The target is an ESX-1 secretion-associated protein from Streptomyces.

Target sequence: MTNANPTDLAGKAAEAVRNLNHATQAAKGNLIYPGDAYKVVASLRTLTQRLPQSFDQLSGFLGTLVKTGAVTADYGAPGDHLAEARSALASAAIITQTLTEHLDRTHNALAPLGWSGPLPDDDHDL

Starting antibody Fv, numbered sequentially along each chain: VH: QVQLQQPGAELVMPGASVKLSCKASGYTFTGYRMHWVKQRPGEGLEWIGEIYPGRGVTNDNQKFKGKATLTVDKSSSTAYMQLSSLTSEDSAVYYCARDRGRGYLADSMAYWGQGTSVTVSS VL: DIQMTQSPSSLSASLGGKVTITCKASQDVEKFLAWYQHKPGKGPRLLIHYASKLAPGIPSRFSGSGSGRDYSFSISNLEPVDIATYYCLQDFSDPTFGAGTKLELK

Predicted structure:
């Protein structure tokens, strides 16, 4: 049994978003119905819902480092750097909750939409 | 009246290829994704892939990569699926199906052909 | 791929009775869950889409419910024409079907 590497997992999440940006380019033709966008937004909302836990767990780890007395710094006090990092992670968790709320709004606005046929010039793109 | 017409049966030799057709009528062919679904005797339904005829863009089940190739002929409003390197595992009924279209995000396969029964002789 | 676990694999029920079939998804499918009736020699027939919405022309004795990963489908006041195999389908991602439930009348 192999534990997952947190650095690798975070890097894979970033790569997945880059691939999403490429796949959603207009020239790719992958987005056709409103439902195509709805499903992507639903998954992005799930992504943002999960981020606060990662921020909180990283902050908790940094808190344990304060207690060790083993952290050094090239300038200033190690405890001040750790406190600033933890404060920034707390703010990131709050901001991510607001981001999730906006993705919920997008999701709700799309839900009643339907589709009734092709775009006017769809045949010309091929 | 949306209709998807498929031939009833195909008898083919192992190792050969077959090209199944699905002729659409009663709607704008290029406006909706077309799906293909497999059912082996006594088994359930399995999604093969989809094609958007307006742009020819496909999304295929990885299980069928290299086995099934989806195409369209816009001028005849016909979707095709080519099955290559046929084996007995490919003996099945193959359906085409169109997305629903209206309300609640236009998805779900709503209009189905009657299926083509493919038999790969031994 | 999202796996759909459909239960039971078969059912026997009496005319006029009620049956319930369930599907569980391996992840949240956001109510992109449909129910189909399949009879031999015919294409599948869409009964329910978006977990609970009746397709056009489908009698109200068919119903669906659920959210997240857990979905249910019921037929009340069973009729002989309801003898068929029933499938769930998720199409939140690449579509996947449940294994099916074969309904027979006693």
């Amino acid at each position: 049994m192999t534990n997952a590497n947190p650095t690798d997992l975070a890097g894979k999440a970033a790569e997945a978003v880059r691939n999403l940006n490429h796949a959603t380019q207009a020239a790719k033709g992958n987005l056709i119905y409103p439902g195509d966008a709805y499903k992507v937004v639903a998954s992005l909302r799930t992504l943002t819902q999960r981020l606060p836990q990662s921020f909180d767990q990283l902050s908790g780890f940094l808190g344990t480092l304060v207690k060790t007395g083993a952290v050094t710094a090239d300038y200033g006090a190690p405890g001040d750097h750790l406190a600033e990092a933890r404060s920034a992670l707390a703010s990131a968790a709050i901001i991510t909750q607001t981001l999730t709320e906006h993705l919920d709004r997008t999701h709700n606005a799309l839900a009643p939409l339907g589709w009734s046929g092709p775009l006017p010039d769809d045949d010309h793109d091929l | 009246q949306v209709q998807l017409q498929q031939p009833g049966a195909e008898l083919v030799m192992p190792g050969a290829s077959v090209k199944l057709s699905c002729k659409a009528s009663g709607y704008t062919f290029t406006g909706y994704r077309m799906h293909w679904v497999k059912q082996r005797p006594g088994e359930g339904l399995e999604w093969i892939g989809e094609i958007y005829p307006g742009r020819g863009v496909t999304n295929d089940n990885q299980k069928f990569k290299g086995k099934a190739t989806l195409t369209v002929d816009k001028s005849s409003s016909t979707a095709y699926m080519q099955l290559s390197s046929l084996t007995s595992e490919d003996s099945a009924v193959y359906y085409c199906a169109r997305d629903r279209g209206r309300g609640y995000l236009a998805d779900s396969m709503a209009y189905w052909g009657q299926g083509t029964s493919v038999t790969v002789s031994s | 791929d999202i796996q759909m676990t459909q239960s039971p694999s078969s059912l026997s029920a009496s005319l006029g009775g009620k049956v319930t079939i369930t599907c569980k998804a391996s992840q949240d499918v956001e109510k992109f869950l449909a129910w189909y009736q399949h009879k031999p020699g015919k294409g599948p027939r869409l009964l329910i889409h978006y977990a609970s919405k009746l397709a056009p022309g489908i009698p109200s004795r068919f119903s669906g419910s659920g959210s997240g990963r857990d979905y249910s489908f019921s037929i009340s006041n069973l009729e002989p024409v309801d003898i068929a195999t029933y499938y769930c389908l998720q199409d939140f991602s690449d579509p996947t079907f449940g294994a099916g439930t074969k309904l027979e009348l006693k």

All structures and binding outcomes here are computed predictions, not laboratory measurements.

Heavy-chain Arg55 rests on target Gly29 and hydrogen-bonds to the backbone of target Ala26. Is Arg55 to Met a help, a hindrance, or neither? A large hindrance, the prediction says. The variant has no reliable pose, so the missing hydrogen bond, which Met cannot donate, is only a possible cause.

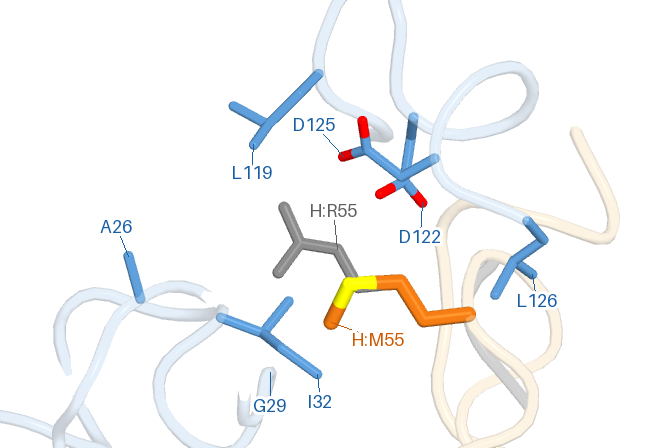
Heavy-chain Arg55 to Met is overlaid on the parent pose near target Ala26 and Gly29, with the old side chain gray, the new orange and the target blue. Only one of the repeated predictions is pictured each time, with dashes for its possible hydrogen bonds; some don't hold up in repeat predictions, and the text doesn't count them.

Heavy-chain Gly103 and Tyr104 only graze the target between Ala111 and Gly114. Could Gly103 to Lys with Tyr104 to Val cost the binder some grip? No, the predicted grip tightens, and both mutations enter the parent sequence, the best design so far. Lys103 remains peripheral, but Val104 nestles against target Pro34, Gly35, Tyr38, Ala111 and Leu113, taking over a backbone hydrogen bond to Leu113 from heavy-chain Leu105. Compact Val probably suits this largely nonpolar patch, though neither mutation is tested alone.

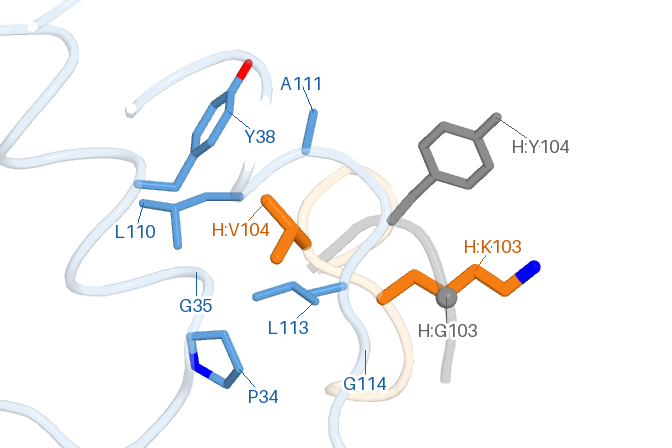
Heavy-chain Tyr104 to Val and Gly103 to Lys appear beside target Pro34, Tyr38 and Leu113.

Heavy-chain Leu105 lies against target Tyr38, and light-chain Phe32 against target Tyr38 and Lys39. Do Leu105 to Phe and Phe32 to Asp give the target a stronger partner? No, a far weaker one is predicted, with no dependable pose. Replacing an aromatic face with a small charged group may cost packing, or the new Phe may crowd the site.

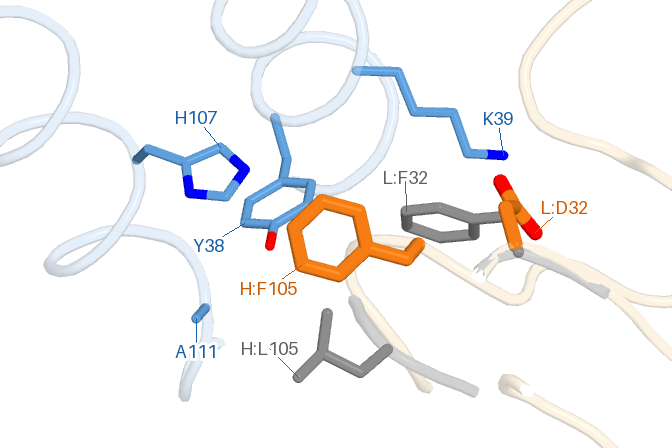
Heavy-chain Leu105 to Phe and light-chain Phe32 to Asp are overlaid on the parent pose near target Tyr38 and Lys39.

The next round combines light-chain Phe32 to Asp, Tyr50 to Ile and Phe92 to Trp with heavy-chain Tyr32 to His. Besides Phe32's contacts, Phe92 touches target Lys39 and Ala42, Tyr32 touches target Trp115 and Gly117, and Tyr50 has no lasting partner. Is binding tightened or loosened? Greatly loosened, by the look of the prediction. The pose is uncertain, but Phe32 to Asp, shared with the previous round, is a suspect.

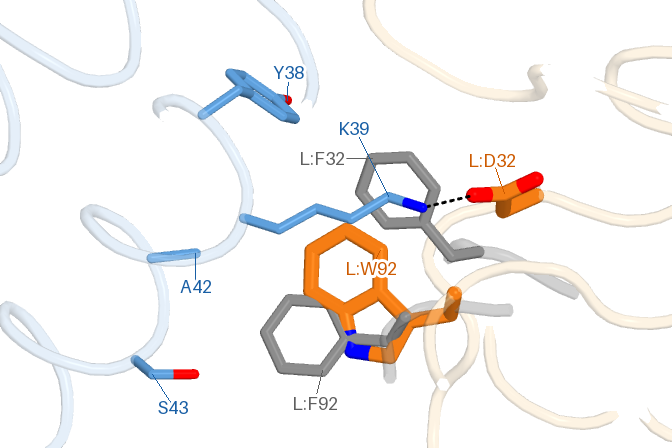
Light-chain Phe92 to Trp and Phe32 to Asp appear with target Tyr38, Lys39 and Ala42.

Now take heavy-chain Thr30, Gly31 and Tyr32 each to Phe, plus Lys103 to Ile. Thr30 and Lys103 skim the target, Gly31's backbone bonds to target Trp115, and Tyr32 leans on that same residue. What is your verdict? A large predicted hindrance, leaving no trustworthy contacts to inspect. Three consecutive rings might distort the binder's loop.

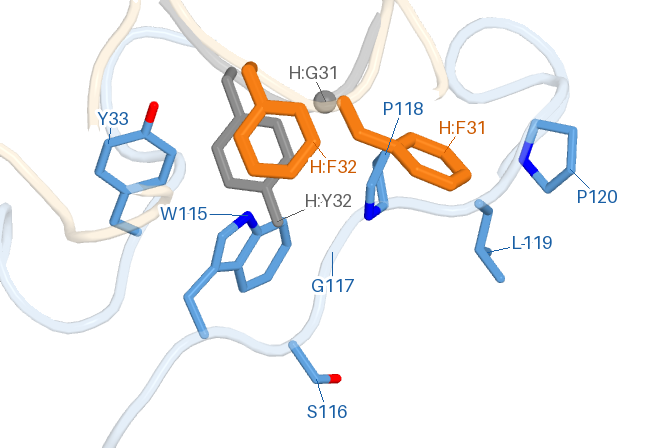
Heavy-chain Gly31 to Phe and Tyr32 to Phe are overlaid on the parent pose near target Trp115 and Gly117.

Heavy-chain Tyr52 sits against target Ile32. Could Tyr52 to Phe weaken the grip? No, the modelled grip stays about as before, and the parent sequence keeps Tyr. Phe makes the same contact, suggesting that the hydroxyl adds little here.

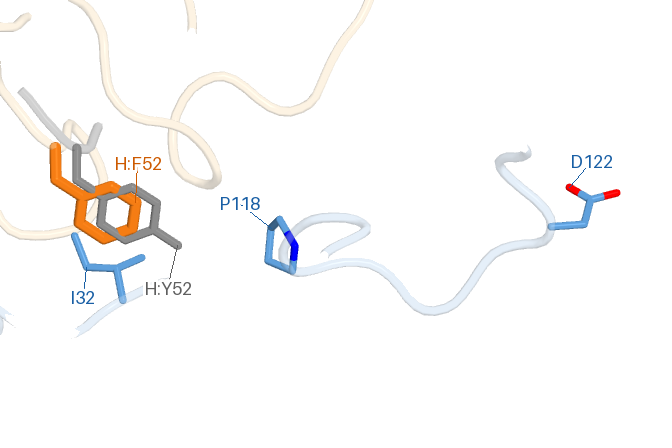
Heavy-chain Tyr52 to Phe appears beside target Ile32.

Heavy-chain Asp99 touches target Tyr33 and hydrogen-bonds to it. Does Asp99 to Ile make a stronger partner than the parent sequence? Yes, a stronger one is predicted, and Ile99 is carried forward. It keeps the packing without the bond, while heavy-chain Gly31 shifts its backbone bond from target Trp115 to Tyr33, and heavy-chain Tyr52 gains target Tyr33 and Leu119. Shielding Asp's charge from water may have cost more than its hydrogen bond repaid.

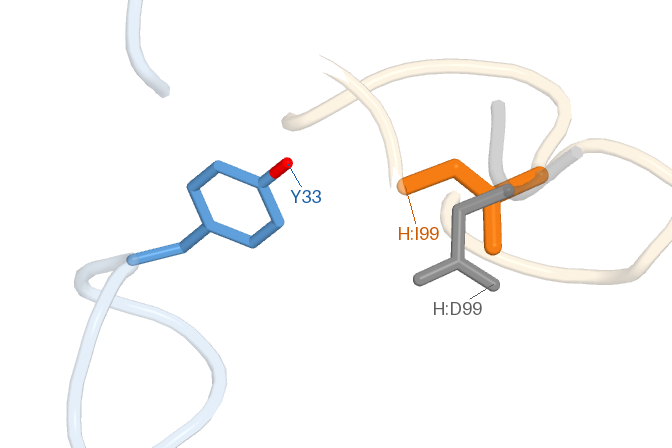
Heavy-chain Asp99 to Ile appears beside target Tyr33.

In this parent sequence, heavy-chain Arg55 simply rests on target Gly29. With Arg55 to Ile, is binding tightened or loosened? Much loosened, as computed. Ile reaches target Gly29 and Ile32, but heavy-chain Tyr52 loses its new contacts. Since Met also fared badly, the position seems to favor Arg's long reach and charged tip over a nonpolar side chain.

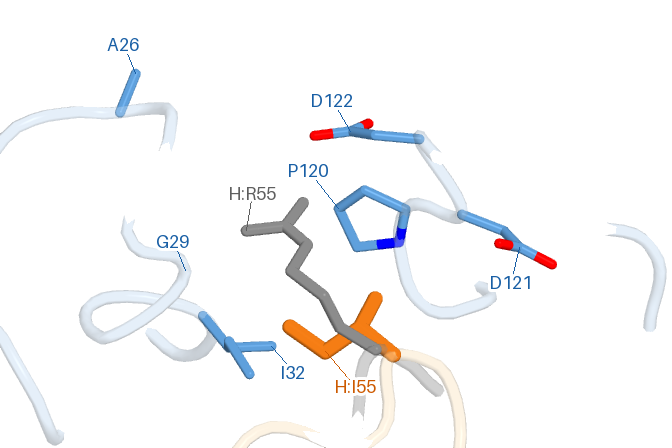
Heavy-chain Arg55 to Ile appears with target Gly29 and Ile32.

Heavy-chain Tyr52 and Ile99 both meet target Tyr33, while heavy-chain Val104 occupies its patch with Lys103 at the edge. Do Tyr52 to Phe, Ile99 to Asp, Lys103 to Gly and Val104 to Tyr together help or hinder? They greatly hinder predicted binding. The pose shifts, and although Asp99 regains its hydrogen bond, Tyr104 only brushes target Ala111 and Leu113. Undoing the earlier gains is the likely cause, since Phe52 alone was neutral.

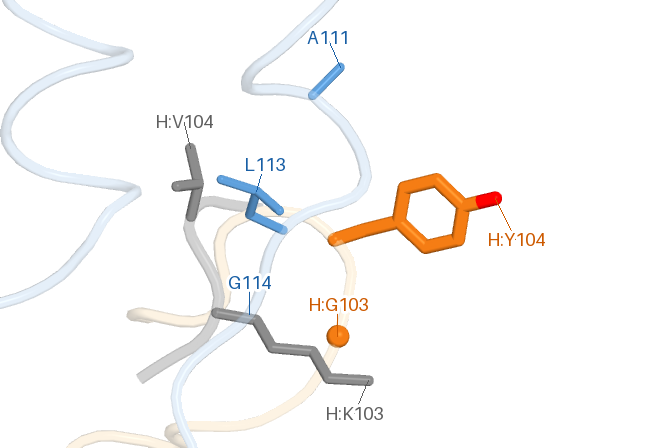
Heavy-chain Val104 to Tyr and Lys103 to Gly appear near target Ala111 and Leu113, with the parent overlaid on the new pose.

Light-chain Phe32 meets target Tyr38 and Lys39, light-chain Tyr50 grazes the former, and light-chain Asp91 bonds to the latter through its backbone. Could Phe32 to Leu, Tyr50 to His and Asp91 to Val, with peripheral heavy-chain Lys103 to Val, cost some grip? Yes, the predicted grip loosens sharply. No clear pose emerges to explain it, though light-chain Phe32 has again lost its ring.

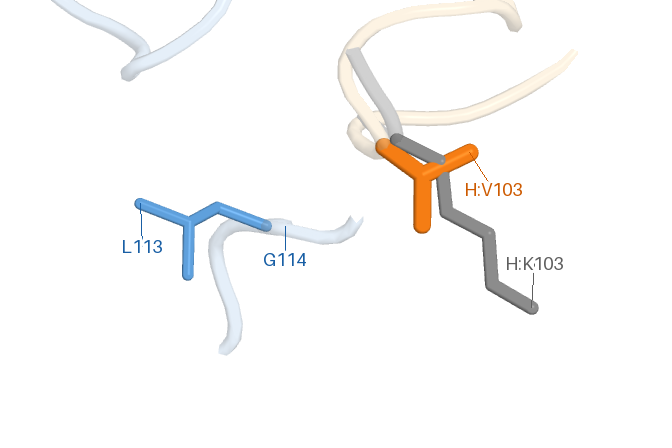
Heavy-chain Lys103 to Val appears beside target Leu113 and Gly114.

Heavy-chain Arg33 and light-chain Glu30 form salt bridges with target Asp36 and Arg45, respectively. Heavy-chain Leu105 touches target Tyr38, and light-chain Phe92 touches target Lys39 and Ala42. Do Arg33 to Asp, Glu30 to Gly, Leu105 to Gly and Phe92 to Tyr make a stronger partner? No, a much weaker one in the prediction, which cannot place it reliably. Losing both charge pairs, and putting Asp near Asp, plausibly contributes.

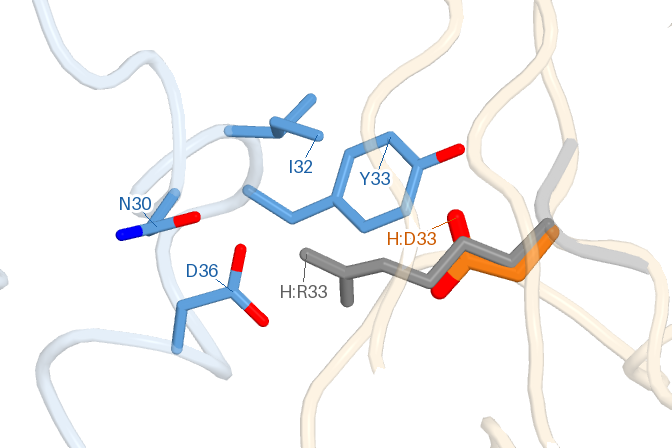
Heavy-chain Arg33 to Asp is overlaid on the parent pose near target Tyr33 and Asp36.

Consider heavy-chain Val57 to Tyr and Val104 to Ile, with light-chain Asp91 to Gln and Phe92 to Trp. Val57 touches target Gly29, Val104 fills its patch, and both light-chain residues contact target Lys39. Is binding tightened or loosened? Loosened a great deal, the modelling suggests. Every replacement is larger, so crowding is possible, but the pose is too uncertain to tell.

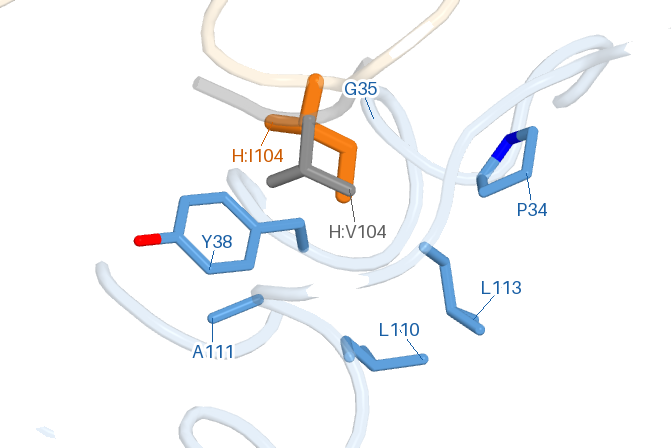
Heavy-chain Val104 to Ile appears among target Pro34, Tyr38, Ala111 and Leu113.

On the heavy chain, Tyr32 grazes target Tyr33, Tyr52 meets target Ile32, Tyr33 and Leu119, Arg100 has no stable contact, and Leu105 touches target Tyr38. What is your verdict on Tyr32 to Phe, Tyr52 to Phe, Arg100 to Lys and Leu105 to His? A predicted help, and all four join the parent sequence. Phe32 meets target Asp121, Phe52 gives up only target Leu119, and Lys100 skims target Asp123 and Asp125. His105 lies against target Tyr38 and Ala111 and hydrogen-bonds to that tyrosine. A polar ring may suit this spot, but the credit belongs to the group.

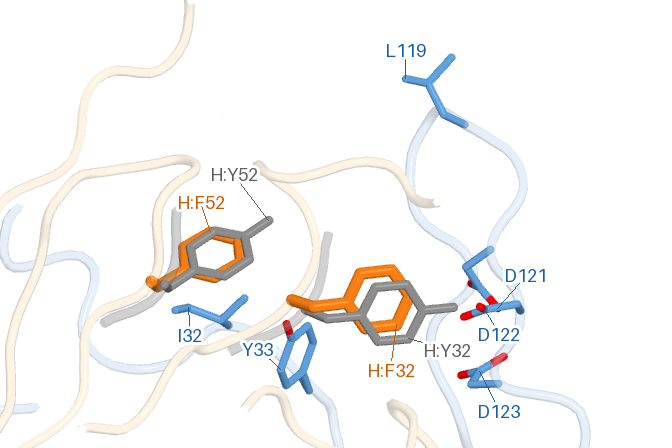
Heavy-chain Tyr52 to Phe and Tyr32 to Phe appear with target Ile32, Tyr33 and Asp121.

Light-chain Phe92 rests on target Lys39 and Ala42, while heavy-chain Tyr27 makes no consistent contact. Could Phe92 to Tyr with Tyr27 to Leu cost some grip? Yes, the computed grip loosens greatly. Tyr92 adds hydrogen bonds to target Ser43 and the Lys39 backbone, but the pose shifts and heavy-chain Gly31 and Phe52 lose target Tyr33. Either mutation might cause that shift, which seems to outweigh the new bonds.

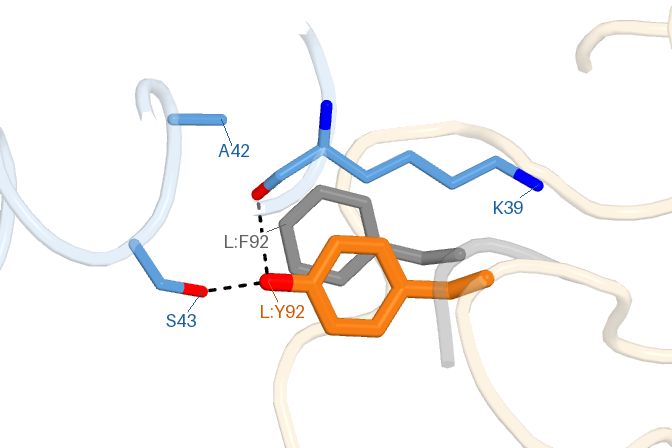
Light-chain Phe92 to Tyr appears with target Lys39, Ala42 and Ser43.

Heavy-chain Arg102 lies against target Tyr33, bonds to the backbone of target Trp115 and Ser116, and forms a salt bridge with target Asp121. Heavy-chain Val104 still holds its patch. Do Arg102 to His and Val104 to Trp give a stronger partner? No, a far weaker one is expected. In a shifted pose, His102 lacks the salt bridge, and Trp104 keeps only target Tyr38 and Ala111. His may be too short, Trp too bulky, or both.

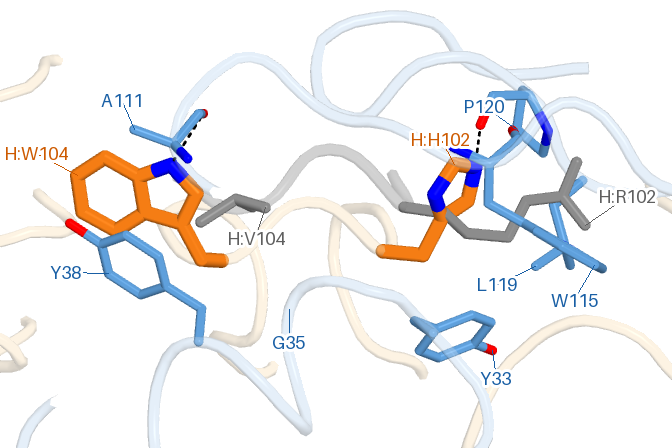
Heavy-chain Arg102 to His and Val104 to Trp appear with target Tyr33, Tyr38, Ala111 and Trp115.

The best design overall carries heavy-chain Tyr32 to Phe, Tyr52 to Phe, Asp99 to Ile, Arg100 to Lys, Gly103 to Lys, Tyr104 to Val and Leu105 to His. It is predicted to bind far better than the starting antibody, with a confidently modelled interface.

Final sequence: VH: QVQLQQPGAELVMPGASVKLSCKASGYTFTGFRMHWVKQRPGEGLEWIGEIFPGRGVTNDNQKFKGKATLTVDKSSSTAYMQLSSLTSEDSAVYYCARIKGRKVHADSMAYWGQGTSVTVSS VL: DIQMTQSPSSLSASLGGKVTITCKASQDVEKFLAWYQHKPGKGPRLLIHYASKLAPGIPSRFSGSGSGRDYSFSISNLEPVDIATYYCLQDFSDPTFGAGTKLELK

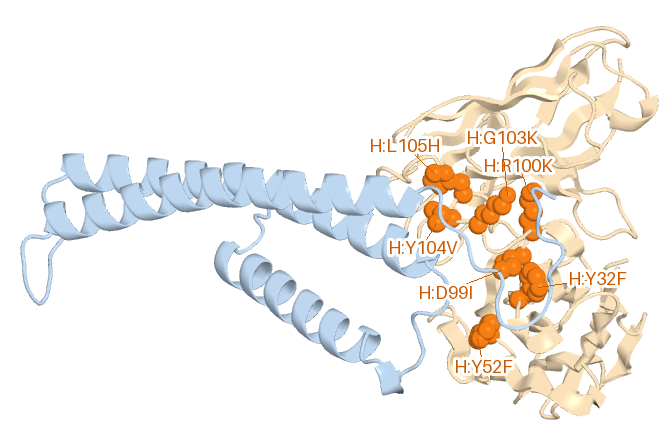
The final complex shows the target in pale blue and the binder in pale orange, with mutated side chains as orange spheres.

Against this target, the predictions favor a compact nonpolar residue at heavy-chain 104, among target Pro34, Tyr38 and Leu113, and a nonpolar residue at heavy-chain 99 and a ring at 52 against target Tyr33. They favor Arg at heavy-chain 55. With less certainty, because the mutations came in groups, they favor His at heavy-chain 105, Phe at light-chain 32 and 92 around target Lys39, and salt bridges from heavy-chain Arg33, heavy-chain Arg102 and light-chain Glu30 to target Asp36, Asp121 and Arg45. They argue against bulky rings at heavy-chain 104, nonpolar replacements at heavy-chain 55, broken charge pairs, and extra hydrogen bonds that come at the expense of packing around target Tyr33.